# Tuning an antibody Fv against an Enterococcus OmpR/PhoB-type domain

A strand lysine was the most distinctive residue of this site, offering a binder a positive charge, a greasy stalk and an accessible backbone. The target was an OmpR/PhoB-type domain-containing protein from Enterococcus, possibly just one domain of it.

Target sequence: MEQEKLLLTIEDCTLAADQYSVELCAKELMILIKLFTTKDTKAFVSPVTLNEEIWKEDQFRGKRDSQKIRYYLFRMRKKIEESLKIKDFFYSVHGKGYKMNDSIDLKIQIVKE

Starting Fv: VH: EVQLVESGGGLVQPGGSLRLSCAASGFTVSNSQMSWVRQAPGKGLEWVATITAKKGKTYYLDSVKGRFTISRDSSKNTLYLQMNSLRAEDTAVYYCAPLDNGSSNYWGQGTLVTVSS VL: DIQMTQSPSSLSASVGDRVTITCKASQNIGINLAWYQQKPGKAPKTLIYLADWLATGVPSRFSGSGSGTDFTLTISSLQPEDFATYFCLQLRKHPFTFGQGTKVEIK

Modelled complex:
């Protein structure tokens, strides 16, 4: 299977693929970590979960929250894929949510000198 | 498609100076953590100096600190090592390479520096 | 400074043998460990980065393992072209330090 090898460095919030890199903001970092920790399960990351855990909102307010989350993940995915020259970083399934693609092989480190 | 070419080596007397160049093509030097690594004849590899991607922070082997200066020129896509106050123990083949956490297999062929009376 | 100690210093093996080279760091370096191959008269070549990811174009008979302080390079079935010297390098913190090298000779 073809794999995209990515390195996340927590200290500077940088995601890298070979010579390409992109800096993530706090929300993008939290979403990426949630997608990664769910990747090897059968579960998807739902919009309700993202709203509660990332946006820190106790109630999901229907269409407005789903549109907010959908647009944010669209921009995040585009930013990552264009910056790193990769495709299919994560995908969505209607009624289920978001999942990191199996083709992504991610390592995480805390500090880079 | 990616290529690193070192130059500037040669014979120099102790106390002398040399400037090594590493011309890069197929990638941007300032986007990579670039290093100089040396190898004395018949010996192992020894890291000499690093300049970090983007910010350009520099780090040196203790024995060369104050004598060697690593730098780069983005307009020429070239890495440099200015070597001053050369000593016999600096005699080695000098390689440039991106020593980072990437998959890149881009080492130059090396340039020989000989420090001898 | 982080010392890197390779074992063995040299070895002789036959084509088809499984070869194992170890590298021990004096401090925890996480996964910040690379392996290089160098043939006589040639520049080094990256084999493994981040402890266990193969560099582009490296045959799958090479593999890396380990984290923290103990690391291993394995050649699952030694080939004639694998006659070379192998070095580990820690990239955790400056000064970056190489192991002293392991020379692999074909019997």
């Amino acid at each position: 299977m073809e794999q995209e090898k990515l390195l996340l460095t927590i200290e500077d919030c940088t995601l890298a693929a070979d010579q390409y890199s992109v800096e993530l903001c706090a929300k993008e970092l939290m979403i990426l970590i949630k997608l990664f920790t769910t990747k090897d399960t059968k579960a998807f990351v739902s919009p309700v979960t993202l709203n509660e855990e990332i946006w820190k909102e106790d109630q999901f307010r229907g269409k407005r929250d789903s549109q907010k989350i959908r647009y944010y993940l669209f921009r995040m995915r585009k930013k990552i894929e264009e910056s790193l020259k990769i495709k299919d970083f994560f995908y969505s399934v209607h009624g289920k949510g978001y999942k990191m693609n199996d083709s992504i092989d991610l390592k995480i480190q805390i500090v880079k000198e | 498609e990616v290529q690193l070419v070192e130059s500037g080596g040669g014979l120099v007397q102790p106390g002398g100076s040399l400037r090594l160049s590493c011309a890069a093509s197929g990638f941007t030097v300032s986007n990579s953590q670039m290093s100089w690594v040396r190898q004395a004849p018949g010996k192992g590899l020894e890291w000499v100096a690093t300049i970090t991607a983007k910010k350009g922070k520099t780090y040196y082997l203790d024995s060369v600190k104050g004598r060697f200066t690593i730098s780069r020129d983005s307009s020429k896509n070239t890495l440099y090592l200015q070597m001053n106050s050369l000593r016999a123990e600096d005699t080695a083949v000098y390689y440039c390479a991106p020593l980072d956490n990437g998959s890149s297999n881009y080492w130059g062929q090396g340039t020989l520096v000989t420090v001898s009376s | 400074d982080i010392q890197m100690t390779q074992s063995p210093s040299s070895l002789s093996a036959s084509v088809g043998d499984r070869v194992t080279i170890t590298c021990k760091a004096s401090q925890n370096i996480g996964i910040n460990l690379a392996w290089y191959q160098q043939k006589p008269g040639k520049a080094p070549k990256t084999l493994i980065y981040l402890a266990d990811w193969l560099a582009t174009g490296v045959p799958s008979r090479f593999s890396g393992s380990g984290s923290g302080t103990d690391f291993t390079l394995t050649i699952s079935s030694l080939q004639p072209e694998d006659f070379a010297t192998y070095f580990c390098l820690q990239l955790r913190k400056h000064p970056f330090t190489f192991g002293q090298g392991t020379k692999v000779e074909i019997k």

All structures and binding effects here were computed, not measured, and may be mistaken. Numbering runs sequentially along each chain, and residues without a heavy-chain or light-chain label belong to the target.

Initially, light-chain Ile31, Leu50, Asp52 and Trp53 surrounded that lysine, Lys107. Light-chain CDR3 lay against Glu113, while heavy-chain CDR3 reached Leu7 and Asp18. Each candidate was compared with the baseline, meaning the best design so far.

## Candidate 1

Light-chain N32D, Y49F and D52G gave a predicted loss, with no reliable pose. Light-chain Asn32 (CDR1) and Tyr49 (framework) had only grazed Gln109 and Lys5, respectively. Light-chain Asp52 (CDR2) had formed a salt bridge with Lys107, making its removal the likeliest culprit.

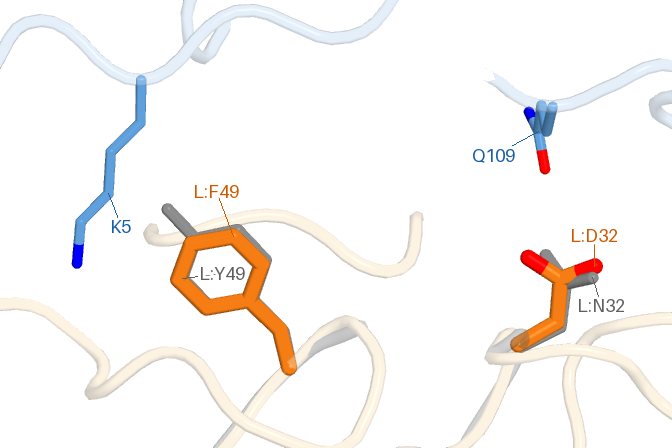
Light-chain N32D and Y49F near Lys5 and Gln109, with old side chains gray, new ones orange and target residues blue. The close-ups each come from a single predicted structure, whose polar contacts are dashed; a bond that most other predictions lack is treated as absent in the text.

## Candidate 2

Heavy-chain G102T with light-chain K93Q was computed to be favorable and became the baseline. In heavy-chain CDR3, threonine packed against Asp18, which glycine had hardly reached. In light-chain CDR3, glutamine mostly gave up lysine's contact with Glu113. The added packing may have outweighed that, though neither replacement was tested alone.

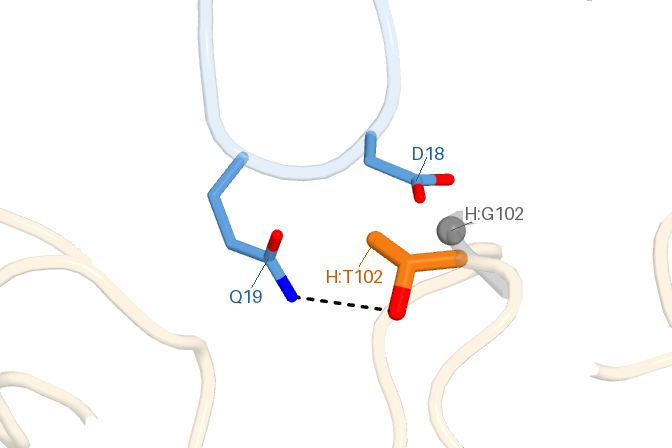
Heavy-chain G102T beside Asp18 and Gln19.

## Candidate 3

With heavy-chain S104N and light-chain F96R, both in CDR3 loops, the modelled interface deteriorated sharply and no dependable pose emerged. The serine had lacked steady target contact and the phenylalanine had only brushed Glu113, so the contacts offered little explanation.

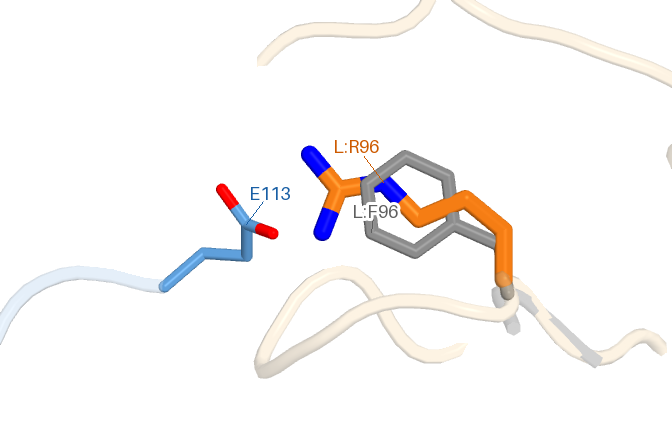
Light-chain F96R near Glu113.

## Candidate 4

Light-chain D52T, W53Q and R92Y produced a large predicted loss, leaving the pose uncertain. Light-chain Trp53 had covered Lys5, Leu6, Asp105 and Lys107 and hydrogen-bonded to Asp105. Removing that broad ring along with the neighboring salt bridge probably mattered more than changing light-chain Arg92, which merely skimmed the target's tail.

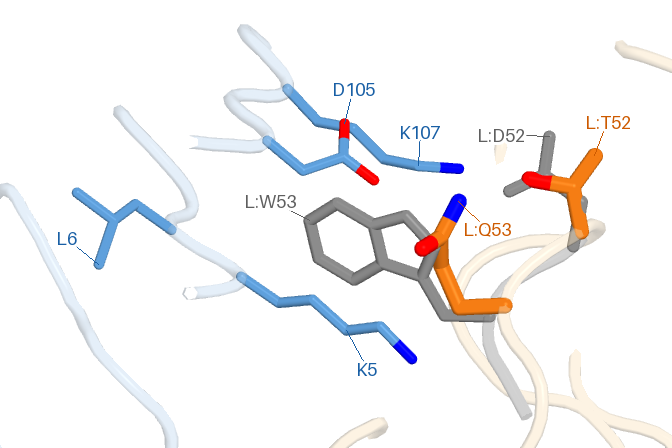
Light-chain W53Q and D52T with Lys5, Leu6, Asp105 and Lys107.

## Candidate 5

Heavy-chain T28S, T102K and S103R were computed to be strongly unfavorable, with no convincing pose. Heavy-chain Thr28 had made no steady contact, but heavy-chain Thr102 had packed against Asp18 and heavy-chain Ser103 had hydrogen-bonded to it. Long cations might seem natural partners for an aspartate, yet perhaps this spot had room only for short side chains.

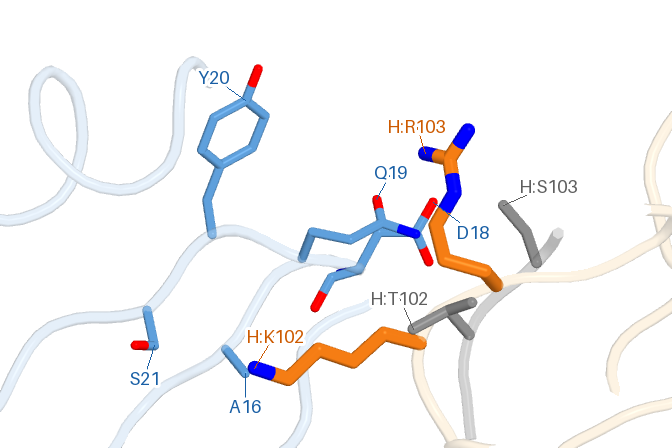
Heavy-chain S103R and T102K near Asp18 and Gln19.

## Candidate 6

Light-chain W53Q and H94K also brought a large predicted loss and no trustworthy pose. The histidine, in CDR3, had packed against and hydrogen-bonded to Glu113. Light-chain Asp52 stayed this time, so retaining it was not enough to offset replacing both rings with flexible polar side chains.

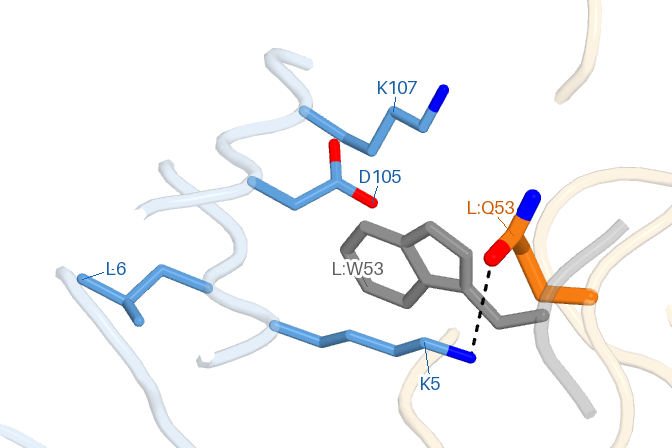
Light-chain W53Q with Lys5, Leu6, Asp105 and Lys107.

## Candidate 7

The modelled interface deteriorated badly with heavy-chain Y59R and light-chain W53Y and L54Q, and its pose was unresolved. Heavy-chain Tyr59 had lacked steady contact, and light-chain Leu54 had only grazed Lys5. Suspicion therefore fell on losing the tryptophan, whose shape and hydrogen-bond donor tyrosine cannot reproduce.

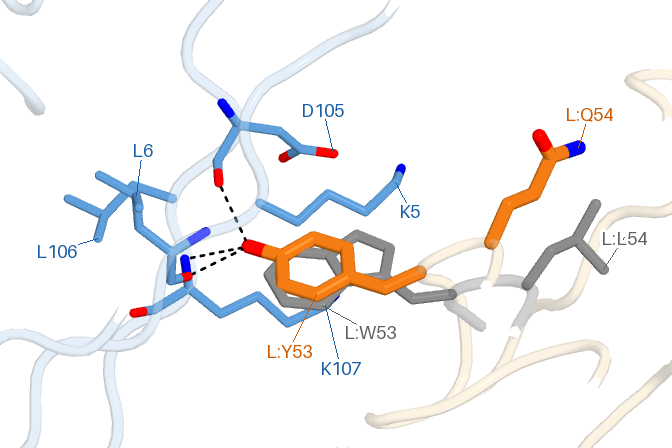
Light-chain W53Y and L54Q near Lys5, Asp105 and Lys107.

## Candidate 8

Heavy-chain D100I with light-chain I29V and H94Y delivered a predicted gain, and all three were carried forward. The pose shifted. Heavy-chain Ile100 (CDR3) packed against Gln109, where aspartate had made no steady contact. Light-chain Tyr94 traded histidine's Glu113 contacts for packing on Val111 and a backbone-to-backbone hydrogen bond with Lys112. Light-chain position 29 stayed off the target.

Heavy-chain Tyr59 took over at Glu113, and heavy-chain Thr102 bonded to the Asp18 backbone, while heavy-chain Ser103 lost its backbone bond to Asp18. A fuller grip on the target's tail plausibly helped, but no single replacement could claim the credit.

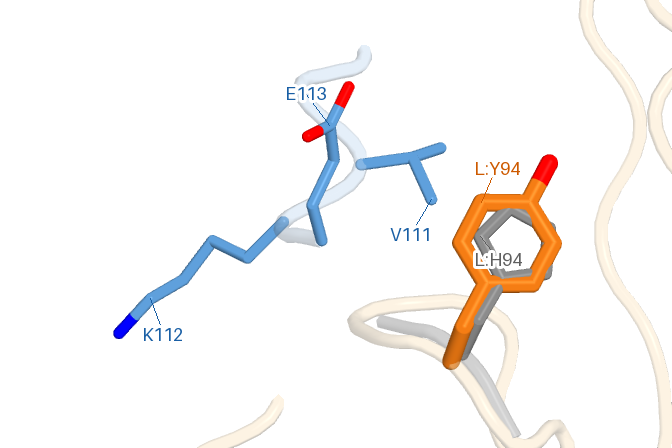
Light-chain H94Y with Val111, Lys112 and Glu113.

## Candidate 9

A large predicted loss followed heavy-chain A53W and Y59L with light-chain F96R, and no clear pose remained. Leucine could not supply heavy-chain Tyr59's hydrogen bond to Glu113, and arginine was a poor substitute for light-chain Phe96 against hydrophobic Val111. Tryptophan may also have crowded heavy-chain CDR2 near Asp12, which alanine had just brushed.

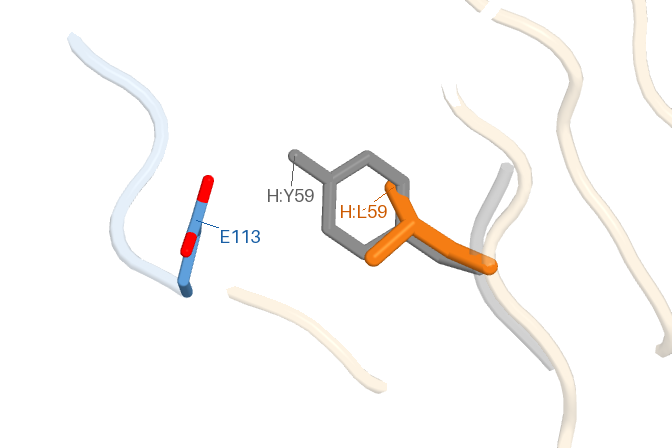
Heavy-chain Y59L beside Glu113.

## Candidate 10

Heavy-chain Y59H and light-chain Y94F were computed to be unfavorable. The tyrosines had held Val111, Lys112 and Glu113 between them, but neither new ring kept steady contact. The pose moved, also costing heavy-chain Ile100 its Gln109 packing and breaking bonds to the Asp18 and Lys5 backbones. Aromatic character alone seemed insufficient for this pair.

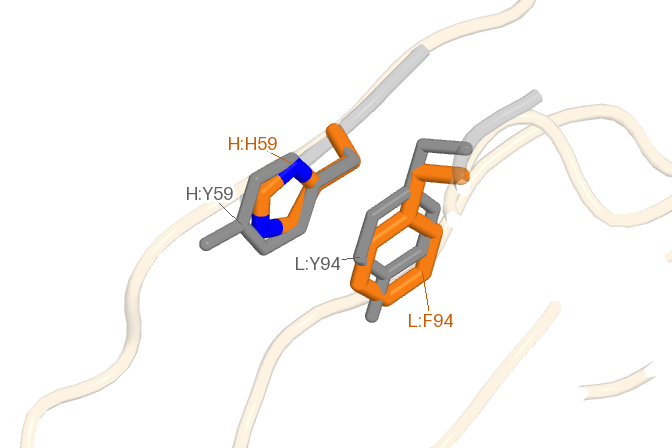
Light-chain Y94F and heavy-chain Y59H.

## Candidate 11

Light-chain L50Y and L54F, both in CDR2, made the modelled interface deteriorate. The tyrosine preserved leucine's contacts with Leu7 and Lys107 and added packing and a hydrogen bond at Gln109. The phenylalanine, however, lost the backbone hydrogen bond to Lys5. Bulkier rings may have seated this loop less well despite the extra contacts.

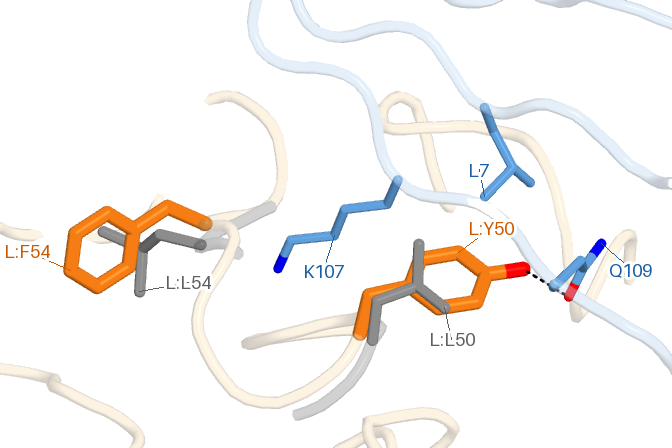
Light-chain L50Y and L54F with Leu7, Lys107 and Gln109.

## Candidate 12

Heavy-chain N31R and I100D resulted in a predicted loss. Arginine in CDR1 gave up asparagine's backbone bond to Ser21 and only brushed Gln19, while the restored aspartate left Gln109. The pose shifted and heavy-chain Tyr59 released Glu113. New bonds from heavy-chain Ser103 to Asp18 and light-chain Asn32 to Gln109 apparently did not compensate.

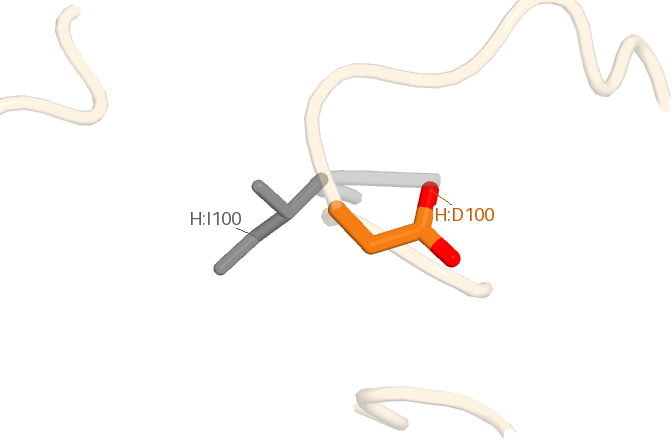
Heavy-chain I100D.

## Candidate 13

Light-chain Y49Q alone improved the modelled interface and was kept. The framework tyrosine had barely reached Lys5, and glutamine made no steady target contact. The gains appeared elsewhere: heavy-chain Asn31 added a hydrogen bond to Ser21, and the backbones of heavy-chain Ala53 and Lys54 bonded to Asp12. Removing the ring may have let the Fv settle better.

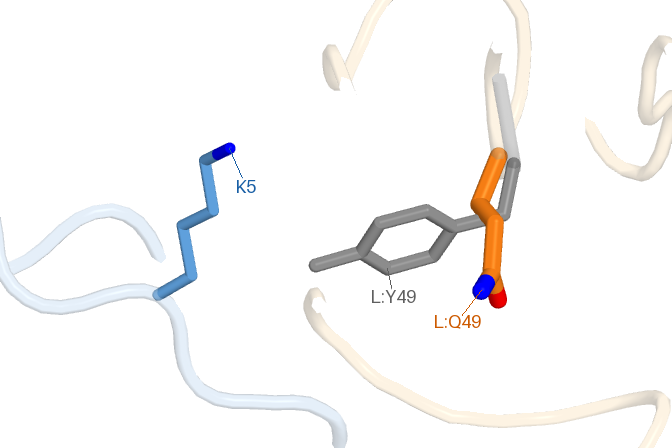
Light-chain Y49Q near Lys5.

## Candidate 14

Light-chain W53Y on its own was computed to be strongly unfavorable. Tyrosine still packed against Lys5 and Lys107 but lost both the packing and the hydrogen bond at Asp105. Other contacts reshuffled, with gains at Gln109 and Ile110 and losses at Ser21 and Thr14. This isolated change suggested that the indole's ability to span both lysines and reach Asp105 was important.

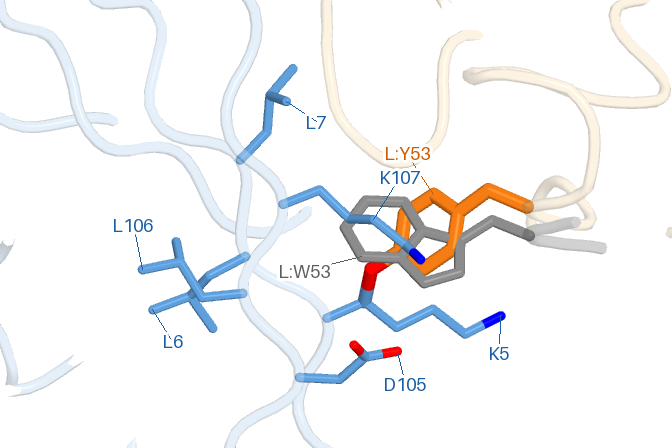
Light-chain W53Y with Lys5, Asp105 and Lys107.

## Candidate 15

Heavy-chain N31S and light-chain L91Y yielded a predicted gain and formed the new baseline. Serine retained only the backbone bond to Ser21. Tyrosine, in CDR3, lost leucine's backbone bond to Gln109 and lightly touched Gln109 and Val111.

Heavy-chain Ser32 gained a bond to the Gln19 backbone, and the heavy-chain Ser104 backbone gained one to Asp18, while heavy-chain CDR2 lost its bonds to Asp12. Any benefit seemed indirect, perhaps a closer fit around Asp18 and Gln19.

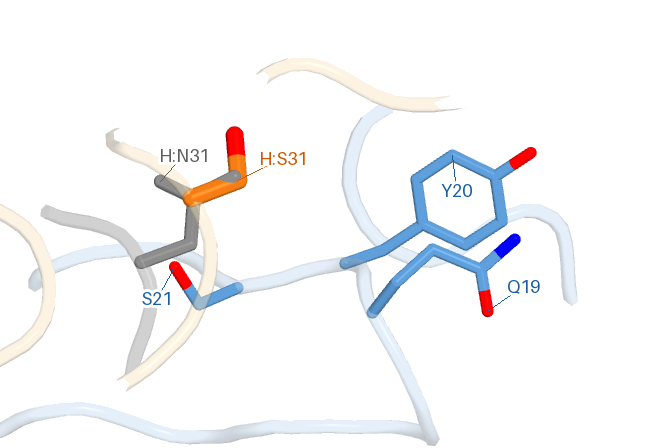
Heavy-chain N31S with Gln19, Tyr20 and Ser21.

## Candidate 16

With heavy-chain T102Y and light-chain I31V, the modelled interface deteriorated markedly. By now the threonine bonded to the Lys5 and Asp18 backbones and packed against Lys5, Leu6 and Leu7. Tyrosine, probably too large for that niche, lay against Ala16 and Asp18 instead. The shorter valine lost isoleucine's contact with Lys107. New salt bridges from heavy-chain Lys54 to Glu23 and heavy-chain Lys57 to Glu113 did not rescue the candidate.

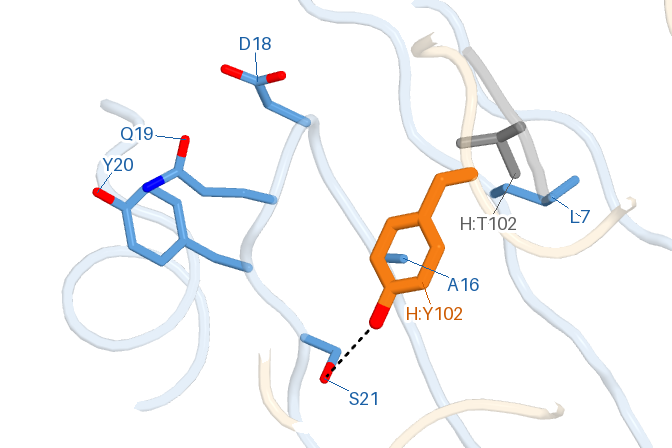
Heavy-chain T102Y near Leu7, Ala16 and Asp18.

## Candidate 17

Heavy-chain Y106Q and light-chain D52A caused a large predicted loss, with no settled pose. The CDR3 tyrosine had only grazed Gln19, whereas the aspartate had paired with Lys107. Every candidate lacking that salt bridge fared worse, although each carried other replacements too.

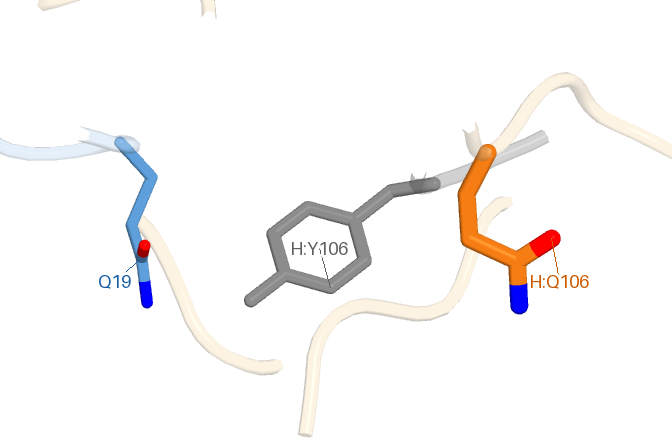
Heavy-chain Y106Q near Gln19.

## Candidate 18

Heavy-chain T102E and light-chain L50W were computed to be highly unfavorable, and no credible pose was found. Glutamate would have put a negative charge near Asp18 in threonine's snug niche. Tryptophan may have overfilled the space where leucine had packed against Leu7 and Lys107.

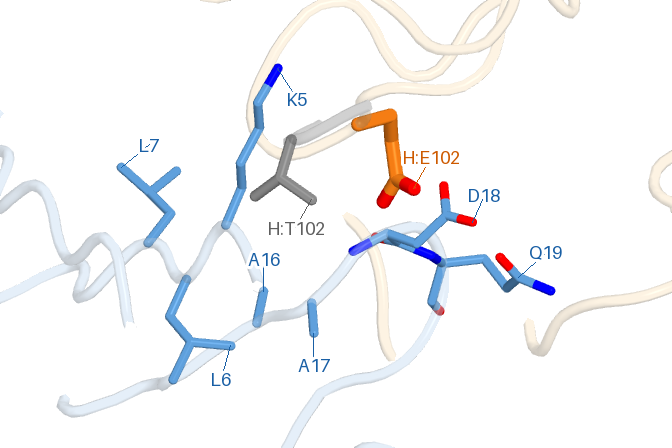
Heavy-chain T102E near Lys5, Leu7 and Asp18.

## The best design

Candidate 15 finished best, with a large predicted gain over the start and a confidently modelled interface. It carried heavy-chain N31S, D100I and G102T, plus light-chain I29V, Y49Q, L91Y, K93Q and H94Y.

Final Fv: VH: EVQLVESGGGLVQPGGSLRLSCAASGFTVSSSQMSWVRQAPGKGLEWVATITAKKGKTYYLDSVKGRFTISRDSSKNTLYLQMNSLRAEDTAVYYCAPLINTSSNYWGQGTLVTVSS VL: DIQMTQSPSSLSASVGDRVTITCKASQNVGINLAWYQQKPGKAPKTLIQLADWLATGVPSRFSGSGSGTDFTLTISSLQPEDFATYFCLQYRQYPFTFGQGTKVEIK

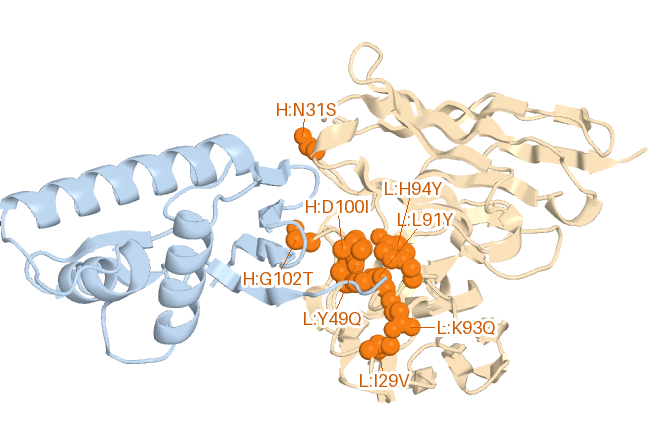
The final complex, with the target pale blue, the binder pale orange and side chains differing from the start as orange spheres.

## What this target wants from a binder

Around Lys107, the predictions favored light-chain Trp53 reaching Asp105, a salt bridge from light-chain Asp52, and aliphatic packing from light-chain Ile31 and Leu50. The tryptophan had the most direct support.

Between Leu7 and Asp18, they favored a compact hydrogen-bonding side chain, heavy-chain Thr102, with nearby heavy-chain serines bonding to Asp18, Gln19 and Ser21. From Val111 to Glu113, they preferred heavy-chain Tyr59 and light-chain Tyr94 and Phe96, combining ring packing with hydrogen bonds. Glutamine beat tyrosine at light-chain position 49, apparently indirectly.

The modelled results argued against bulky or charged residues at heavy-chain position 102, larger rings at light-chain positions 50 and 54, and arginine at light-chain position 96. Most of those warnings came from combined replacements, so they remain inferences.